A minibinder against a Nocardioidaceae DUF3263 domain-containing protein

The binder covered a mostly helical surface of its target, a DUF3263 domain-containing protein from Nocardioidaceae, where a tryptophan and a valine offered nonpolar footholds among several arginines and an aspartate.

Target sequence: MTEAPHSPGSADEQPGLSENEKRLLDFERSWWSAGTGRDEAVREQLGMSAADYHRAVNDLIDKPEALAYDGVLVRRLRRQRDARRTQRSKNPRS

Starting binder, 90 residues: MSEVEKKIEKLREKLKELKEKAKLFVKYKKQGYSEEEVNKMLGKDFDIMKEIDEAFESLLELQELGNSEELEEAKKGYMEVINLLEKAIQ

In silico complex, binder last:
Amino acid sequence: MTEAPHSPGSADEQPGLSENEKRLLDFERSWWSAGTGRDEAVREQLGMSAADYHRAVNDLIDKPEALAYDGVLVRRLRRQRDARRTQRSKNPRS
Amino acid sequence: MSEVEKKIEKLREKLKELKEKAKLFVKYKKQGYSEEEVNKMLGKDFDIMKEIDEAFESLLELQELGNSEELEEAKKGYMEVINLLEKAIQ
């Protein structure tokens, strides 16, 4: 009982993201440089639908841990999402 | 030269400039300056994160219009800038 393999809690000074969350950000950072179609690569490499992937990434980038893990990417993704939300406000029924 | 090729060439020139500024950004960050201080040192009203966002958006728009060797070179240039900046922000 006592054998917690390593603290499953997060020390939080390192990235506090799960391995799956890190994989999402790493994929988003580099998908286009691999030369494969994005939706197909998401299915094959991550086992996700495109819709599930986009939702997961949009939720993930709100976490401070994501900002600490890849600040350049996360800041870009947040700005892109904010631009889409502005467009949605102009067309409230999406 | 087509309008698409002209836009790609302009983007490649912008990315070459950004790469040089990214190298300076890394240098000054290693000296202990904040990101805000470094941006001011690199230019009036300059913000390197804004510049890379604009470059990325241009890449996305241009790739919707088709592939070319010049566009692939621009993508490589963008990644070089991003890789430099990632090291400075960690």

The binder's third and fourth helices lay against target W32 and V72, while binder E35 and D53 formed salt bridges with target R75 and R79. Every swap below was made in the binder, starting from the running best. All structures and outcomes came from computer prediction, and real binding may differ.

1. F56L+L84I changed a helix 3 ring that rested against target W32 and R76, and a helix 4 leucine with no regular partner. The variant was predicted to be far less able to bind. It could not be placed reliably on the target, so the cause remained unclear.

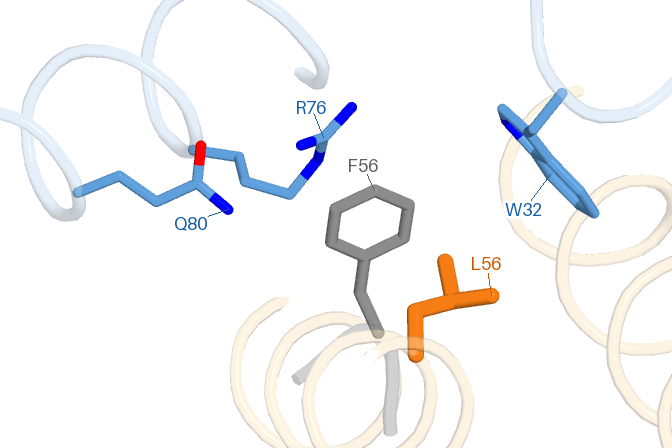
F56L laid onto the earlier pose, with the old side chain gray, the new one orange and target W32, R76 and Q80 blue. Throughout, dashed lines are the polar contacts of just the one model drawn; the text follows the consensus of the predictions, so the two can differ.

2. F56E+K75V replaced the same ring and a helix 4 lysine that also touched target W32. Against the running best, still the starting design, it likely lost on binding by a wide margin. No convincing complex emerged. A carboxylate may be costly to bury against tryptophan, though K75V could have contributed.

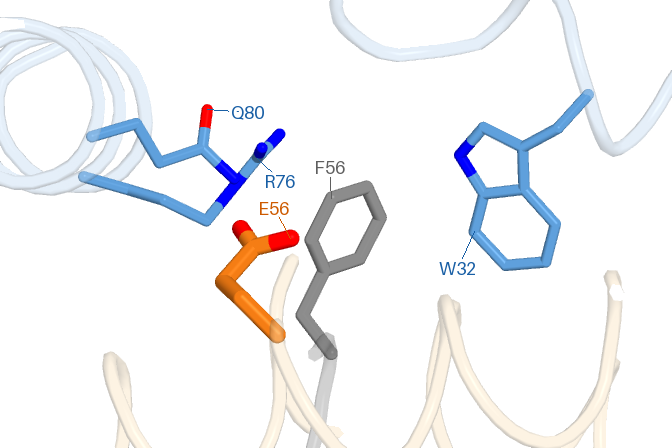
F56E laid onto the earlier pose, beside target W32, R76 and Q80.

3. E86N altered a helix 4 glutamate that touched target R29 and V72 and sat close to the negative charge of target D70. Predicted affinity improved greatly, and this became the running best. The asparagine hydrogen-bonded to D70 and to the target backbone at G71 and V72, while binder L60, K75 and M79 gained contacts with target W32, S33 and R29, respectively. A short, neutral amide probably both relieved the repulsion and fitted the polar groups there.

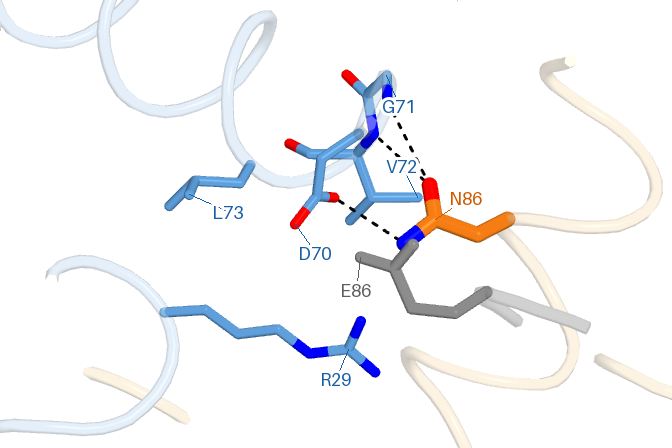
E86N among target R29, D70, G71 and V72.

4. F56E+Y78W exchanged two aromatics that touched target W32, the first also meeting target R76. Introduced into this binder, the pair was a major setback for predicted binding. The model found no dependable arrangement. As in design 2, charge beside the tryptophan was a suspect, but so was the larger ring at binder position 78.

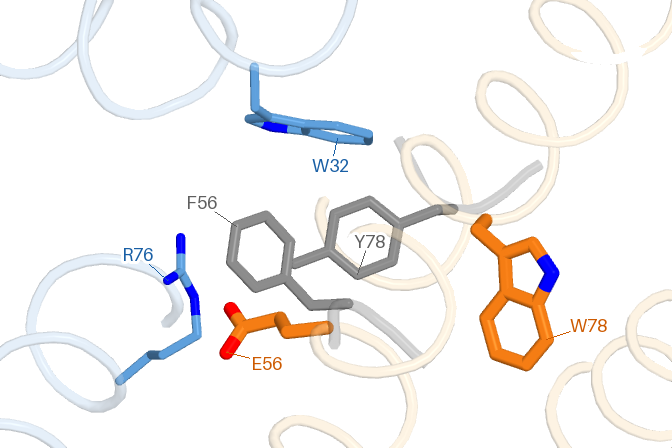
F56E+Y78W laid onto the earlier pose, with target W32 and R76.

5. F56L+I82T changed the ring between target W32 and R76, plus a helix 4 isoleucine against target V72. Set against the running best, the variant was a stronger binder in the model, and both swaps were carried forward. Each new residue kept its predecessor's partners, so the contacts did not explain the gain. Given design 1, the effect of leucine at 56 seemed to depend on the surrounding sequence, perhaps including binder N86.

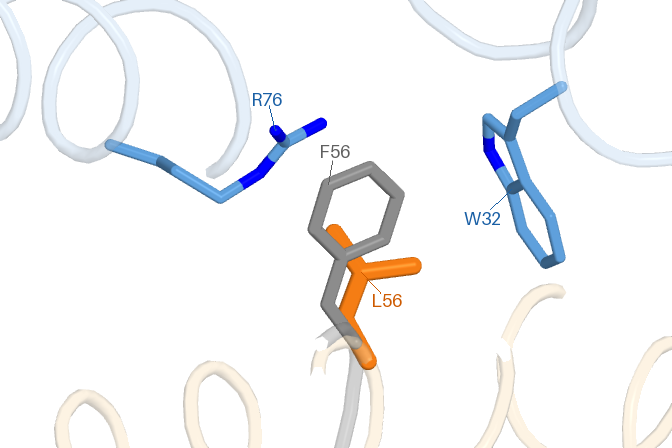
F56L beside target W32 and R76.

6. N86H replaced the asparagine bonded to target D70 and the backbone of G71 and V72. The swap was computed to be affinity-reducing. Histidine still touched D70, and binder I52 and I89 gained contact with V72, but hydrogen bonding at 86 shrank to a main-chain link with G71. The ring probably could not reproduce the amide's geometry.

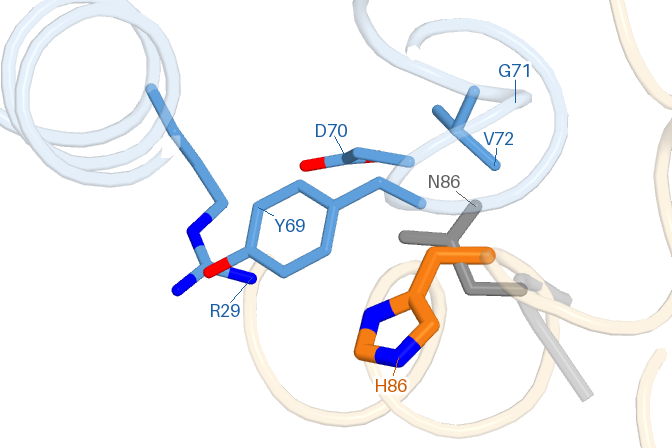
N86H with target D70, G71 and V72.

7. L59F+N86R changed that asparagine and a helix 3 leucine touching target W32. The pair was expected to leave the binder less able to bind. F59 kept the tryptophan contact, and R86 formed salt bridges with target D26 and D70 but approached the positive target R29. The new ion pairs apparently did not repay the loss of the amide's hydrogen bonds, although L59F was not tested alone.

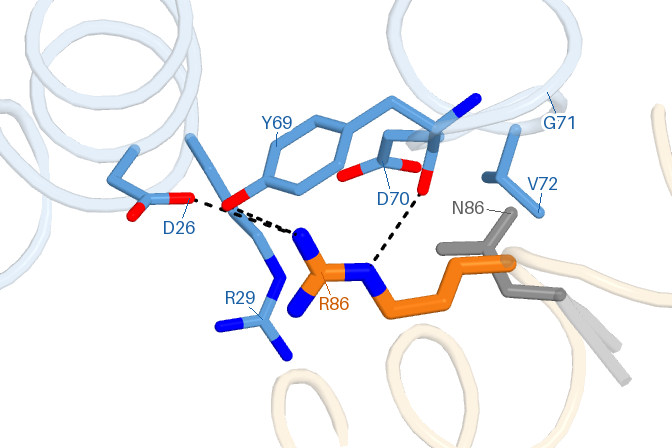
N86R among target D26, R29, D70 and G71.

8. L56Y+E72A+N83H+N86D altered the leucine against target W32 and R76, a glutamate with no steady contact, an asparagine grazing target R29, and the amide bonded to target D70. Against the running best, it likely lost heavily on binding. Y56 kept the same partners, A72 and H83 had none, and binder E57 and Y78 gained hydrogen bonds. D86 still bonded to the target V72 backbone but put negative charge back beside D70, a plausible source of the loss.

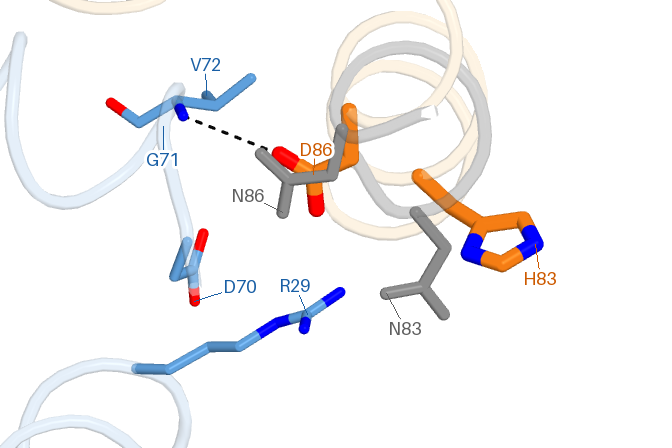
N86D+N83H with target R29, D70, G71 and V72.

9. L85S+N86Y changed helix 4 neighbours that both touched target V72, the asparagine also bonding to target D70. Modelled affinity declined sharply. Serine only brushed V72, and tyrosine leaned on D70 and V72 without hydrogen bonds. Thinner nonpolar cover and the missing polar contacts probably both mattered.

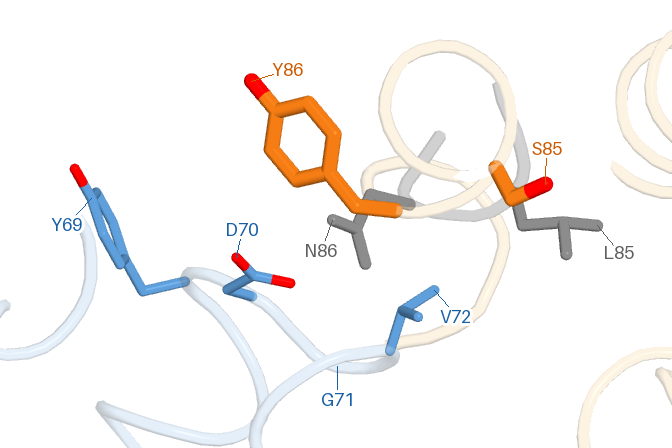
N86Y+L85S beside target Y69, D70, G71 and V72.

10. L60Y+Q63N+L85F+N86R replaced leucines against target W32 and V72, a helix 3 glutamine bonded to the W32 backbone, and the amide at target D70. Together they were a severe setback for predicted binding. The aromatics kept the leucines' partners, but the shorter N63 hardly reached W32. R86 again paired with D70 close to target R29, so lost hydrogen bonds at both ends of the site may have been responsible.

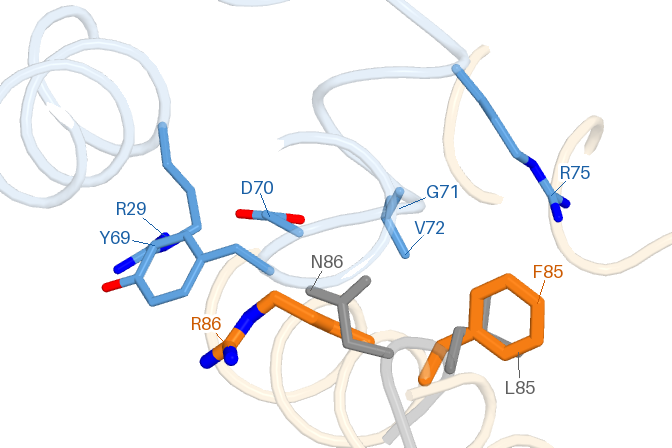
N86R+L85F with target R29, D70, V72 and R75.

11. E35K+L60V+Y78H+N86D changed the helix 2 partner of target R75, two residues against target W32, and the amide bonded to target D70. The variant was predicted to be a much weaker binder than the running best. Its position on the target was uncertain, but like charges facing R75 and D70 were a reasonable explanation.

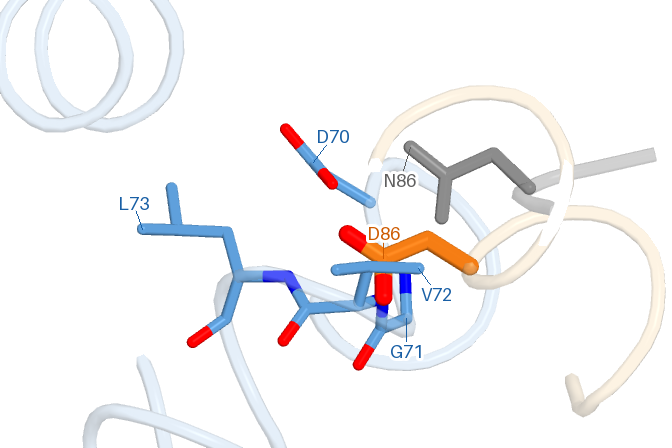
N86D laid onto the earlier pose, near target D70, G71 and V72.

12. M49L+I52L+N83D+L84I altered a helix 3 methionine against target V72 and R75, residues that grazed target V72 and R29, and the leucine without a partner. The set was computed to be affinity-enhancing and became the running best. D83 formed a salt bridge with R29, while the other swaps left their own contacts much the same. At the binder's tail, I89 met V72 and the Q90 backbone bonded to R75. The ion pair was an attractive explanation, though no design isolated it.

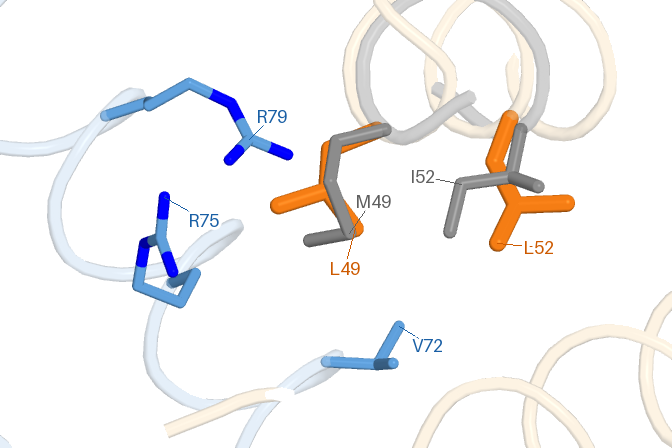
M49L+I52L beside target V72, R75 and R79.

13. D53S+L60F+D83H+N86D replaced the aspartates paired with target R79 and R29, a leucine on target W32, and the amide at target D70. The variant was expected to be far less able to bind. F60 stayed on W32, but both salt bridges vanished, as did a hydrogen bond from binder T82 to R29. With D86 also facing D70, poorer charge matching was the likely cause.

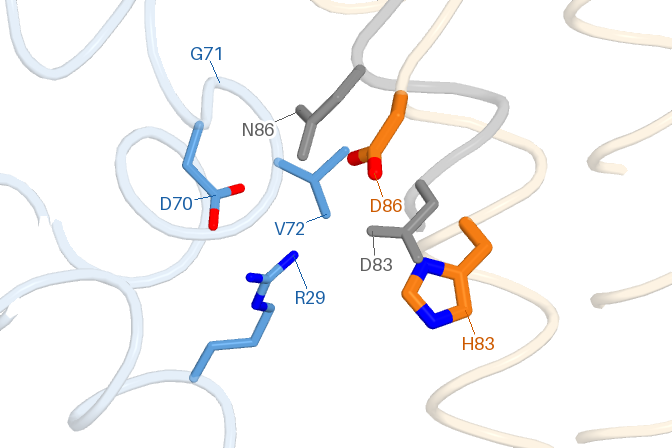
N86D+D83H with target R29, D70, G71 and V72.

14. E54K+Q63N+E64S+V81I changed the glutamine bonded to the target W32 backbone and three residues without lasting target contacts. It likely tied with the running best on binding and was not kept. N63 preserved the bond this time, although binder Q90 lost its link to target R75. The other three stayed clear of the target, which probably explained their tolerance.

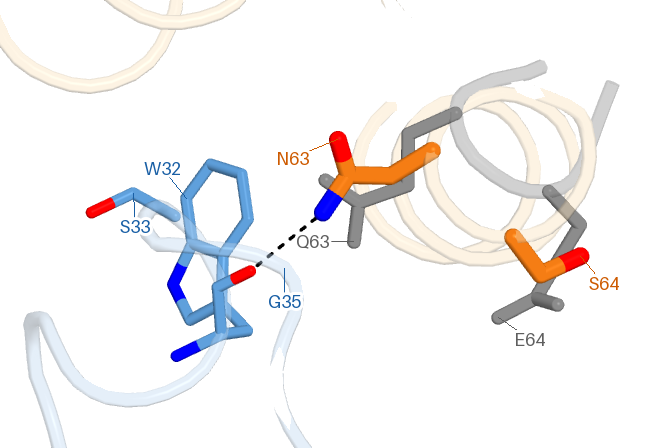
Q63N+E64S near target W32, S33 and G35.

15. E35R+D53N+M79V+D83T exchanged the acids paired with target R75, R79 and R29, and a helix 4 methionine lying across target R29, S30 and W32. Predicted affinity declined steeply. No trustworthy complex was obtained, but stripping acids from a face that met so many arginines was probably costly.

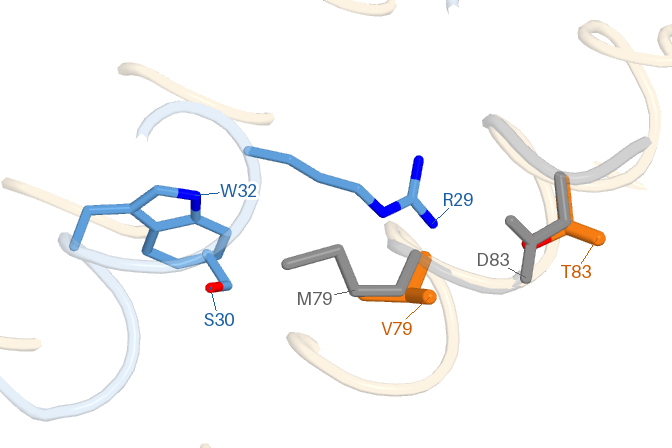
M79V+D83T laid onto the earlier pose, with target R29, S30 and W32.

16. E35R+L49V+K75F+N86S altered the acid paired with target R75, the leucine on target V72 and R75, a lysine touching target W32 and bonding to the S33 backbone, and the amide at target D70. In this binder they were a large setback for modelled binding. The binding geometry was left unresolved. Charge reversal at 35 and loss of the amide were the likeliest causes.

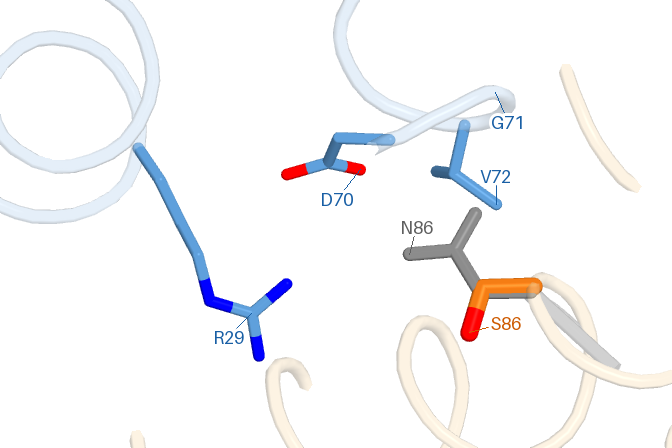
N86S laid onto the earlier pose, among target R29, D70, G71 and V72.

17. K75S+M79L changed that lysine and the methionine spanning target R29, S30 and W32. The variant was predicted to be about equivalent to the running best, which stayed in place. Both new residues still touched W32, and L79 met R29 and bonded to it through its own backbone. The lost contacts with target S30 and S33 were apparently minor or compensated.

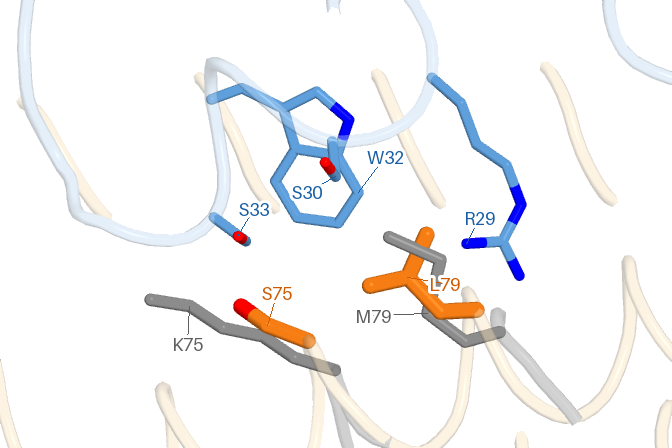
M79L+K75S beside target R29, S30, W32 and S33.

18. L52V+D53S+M79E+I89W replaced a leucine grazing target V72, the acid paired with target R79, the same methionine, and a tail isoleucine on target G71 and V72. The combination was computed to be strongly affinity-reducing. W89 extended to target R75, but E79 scarcely met target R29 and W32, and S53 lost the salt bridge, although binder D47 picked it up. Binder L49, T82 and N86 also lost contacts, suggesting a broadly disturbed fit.

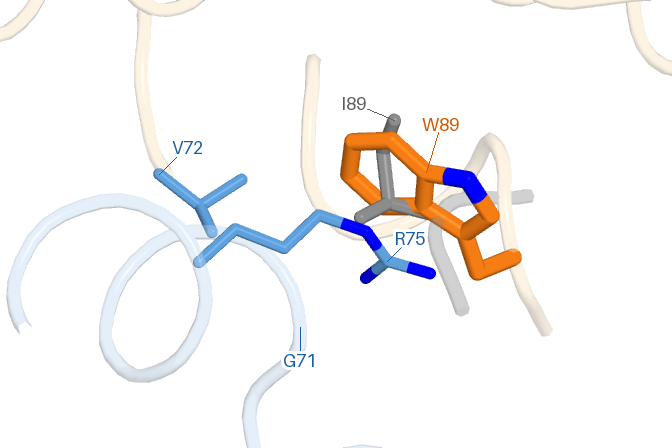
I89W with target G71, V72 and R75.

19. L49Y+Q63N+T82I+I89F changed the leucine on target V72 and R75, the glutamine bonded to target W32, the threonine that touched V72 and bonded to target R29, and the tail isoleucine on target G71 and V72. The variant was expected to be much less able to bind. Y49 added a backbone bond to target R79, but hydrogen bonds from binder positions 63, 82 and 90 disappeared, and F89 traded V72 for R75. The two larger rings may have crowded this end of the site.

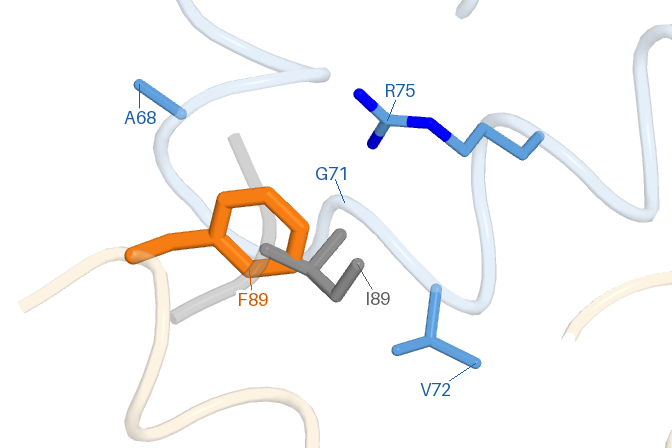
I89F with the old binder laid onto the new pose, near target A68, G71, V72 and R75.

Design 12 was the best overall. It carried M49L+I52L+F56L+I82T+N83D+L84I+E86N and was predicted to bind far better than the start.

Final sequence: MSEVEKKIEKLREKLKELKEKAKLFVKYKKQGYSEEEVNKMLGKDFDILKELDEALESLLELQELGNSEELEEAKKGYMEVTDILNKAIQ

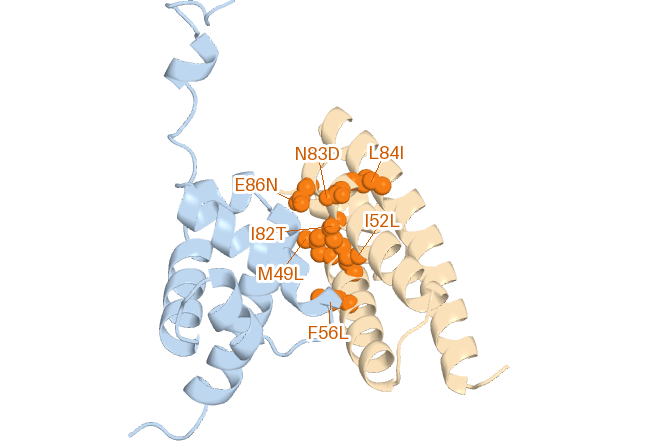
The final complex, with the target pale blue, the binder pale orange and side chains that differ from the start as orange spheres.

Above all, the predictions favored asparagine at binder position 86, where it bonded to target D70 and the adjoining backbone. Single swaps showed it to be preferred over glutamate and histidine, and every combination bringing aspartate, arginine, tyrosine or serine there also fared worse.

They also favored nonpolar cover for target W32 from binder L56, L59, L60, Y78 and methionine or leucine at 79, and for target V72 from binder L49, L85 and I89, with T82 touching the valine and bonding to target R29. Around these patches, the preferred design set acids at binder 35, 53 and 83 against target R75, R79 and R29. The choices to avoid, judged only from combined swaps, were glutamate at 56, positive charge at 35, removal of those acids, and bulky aromatics at 49, 60, 85 or 89.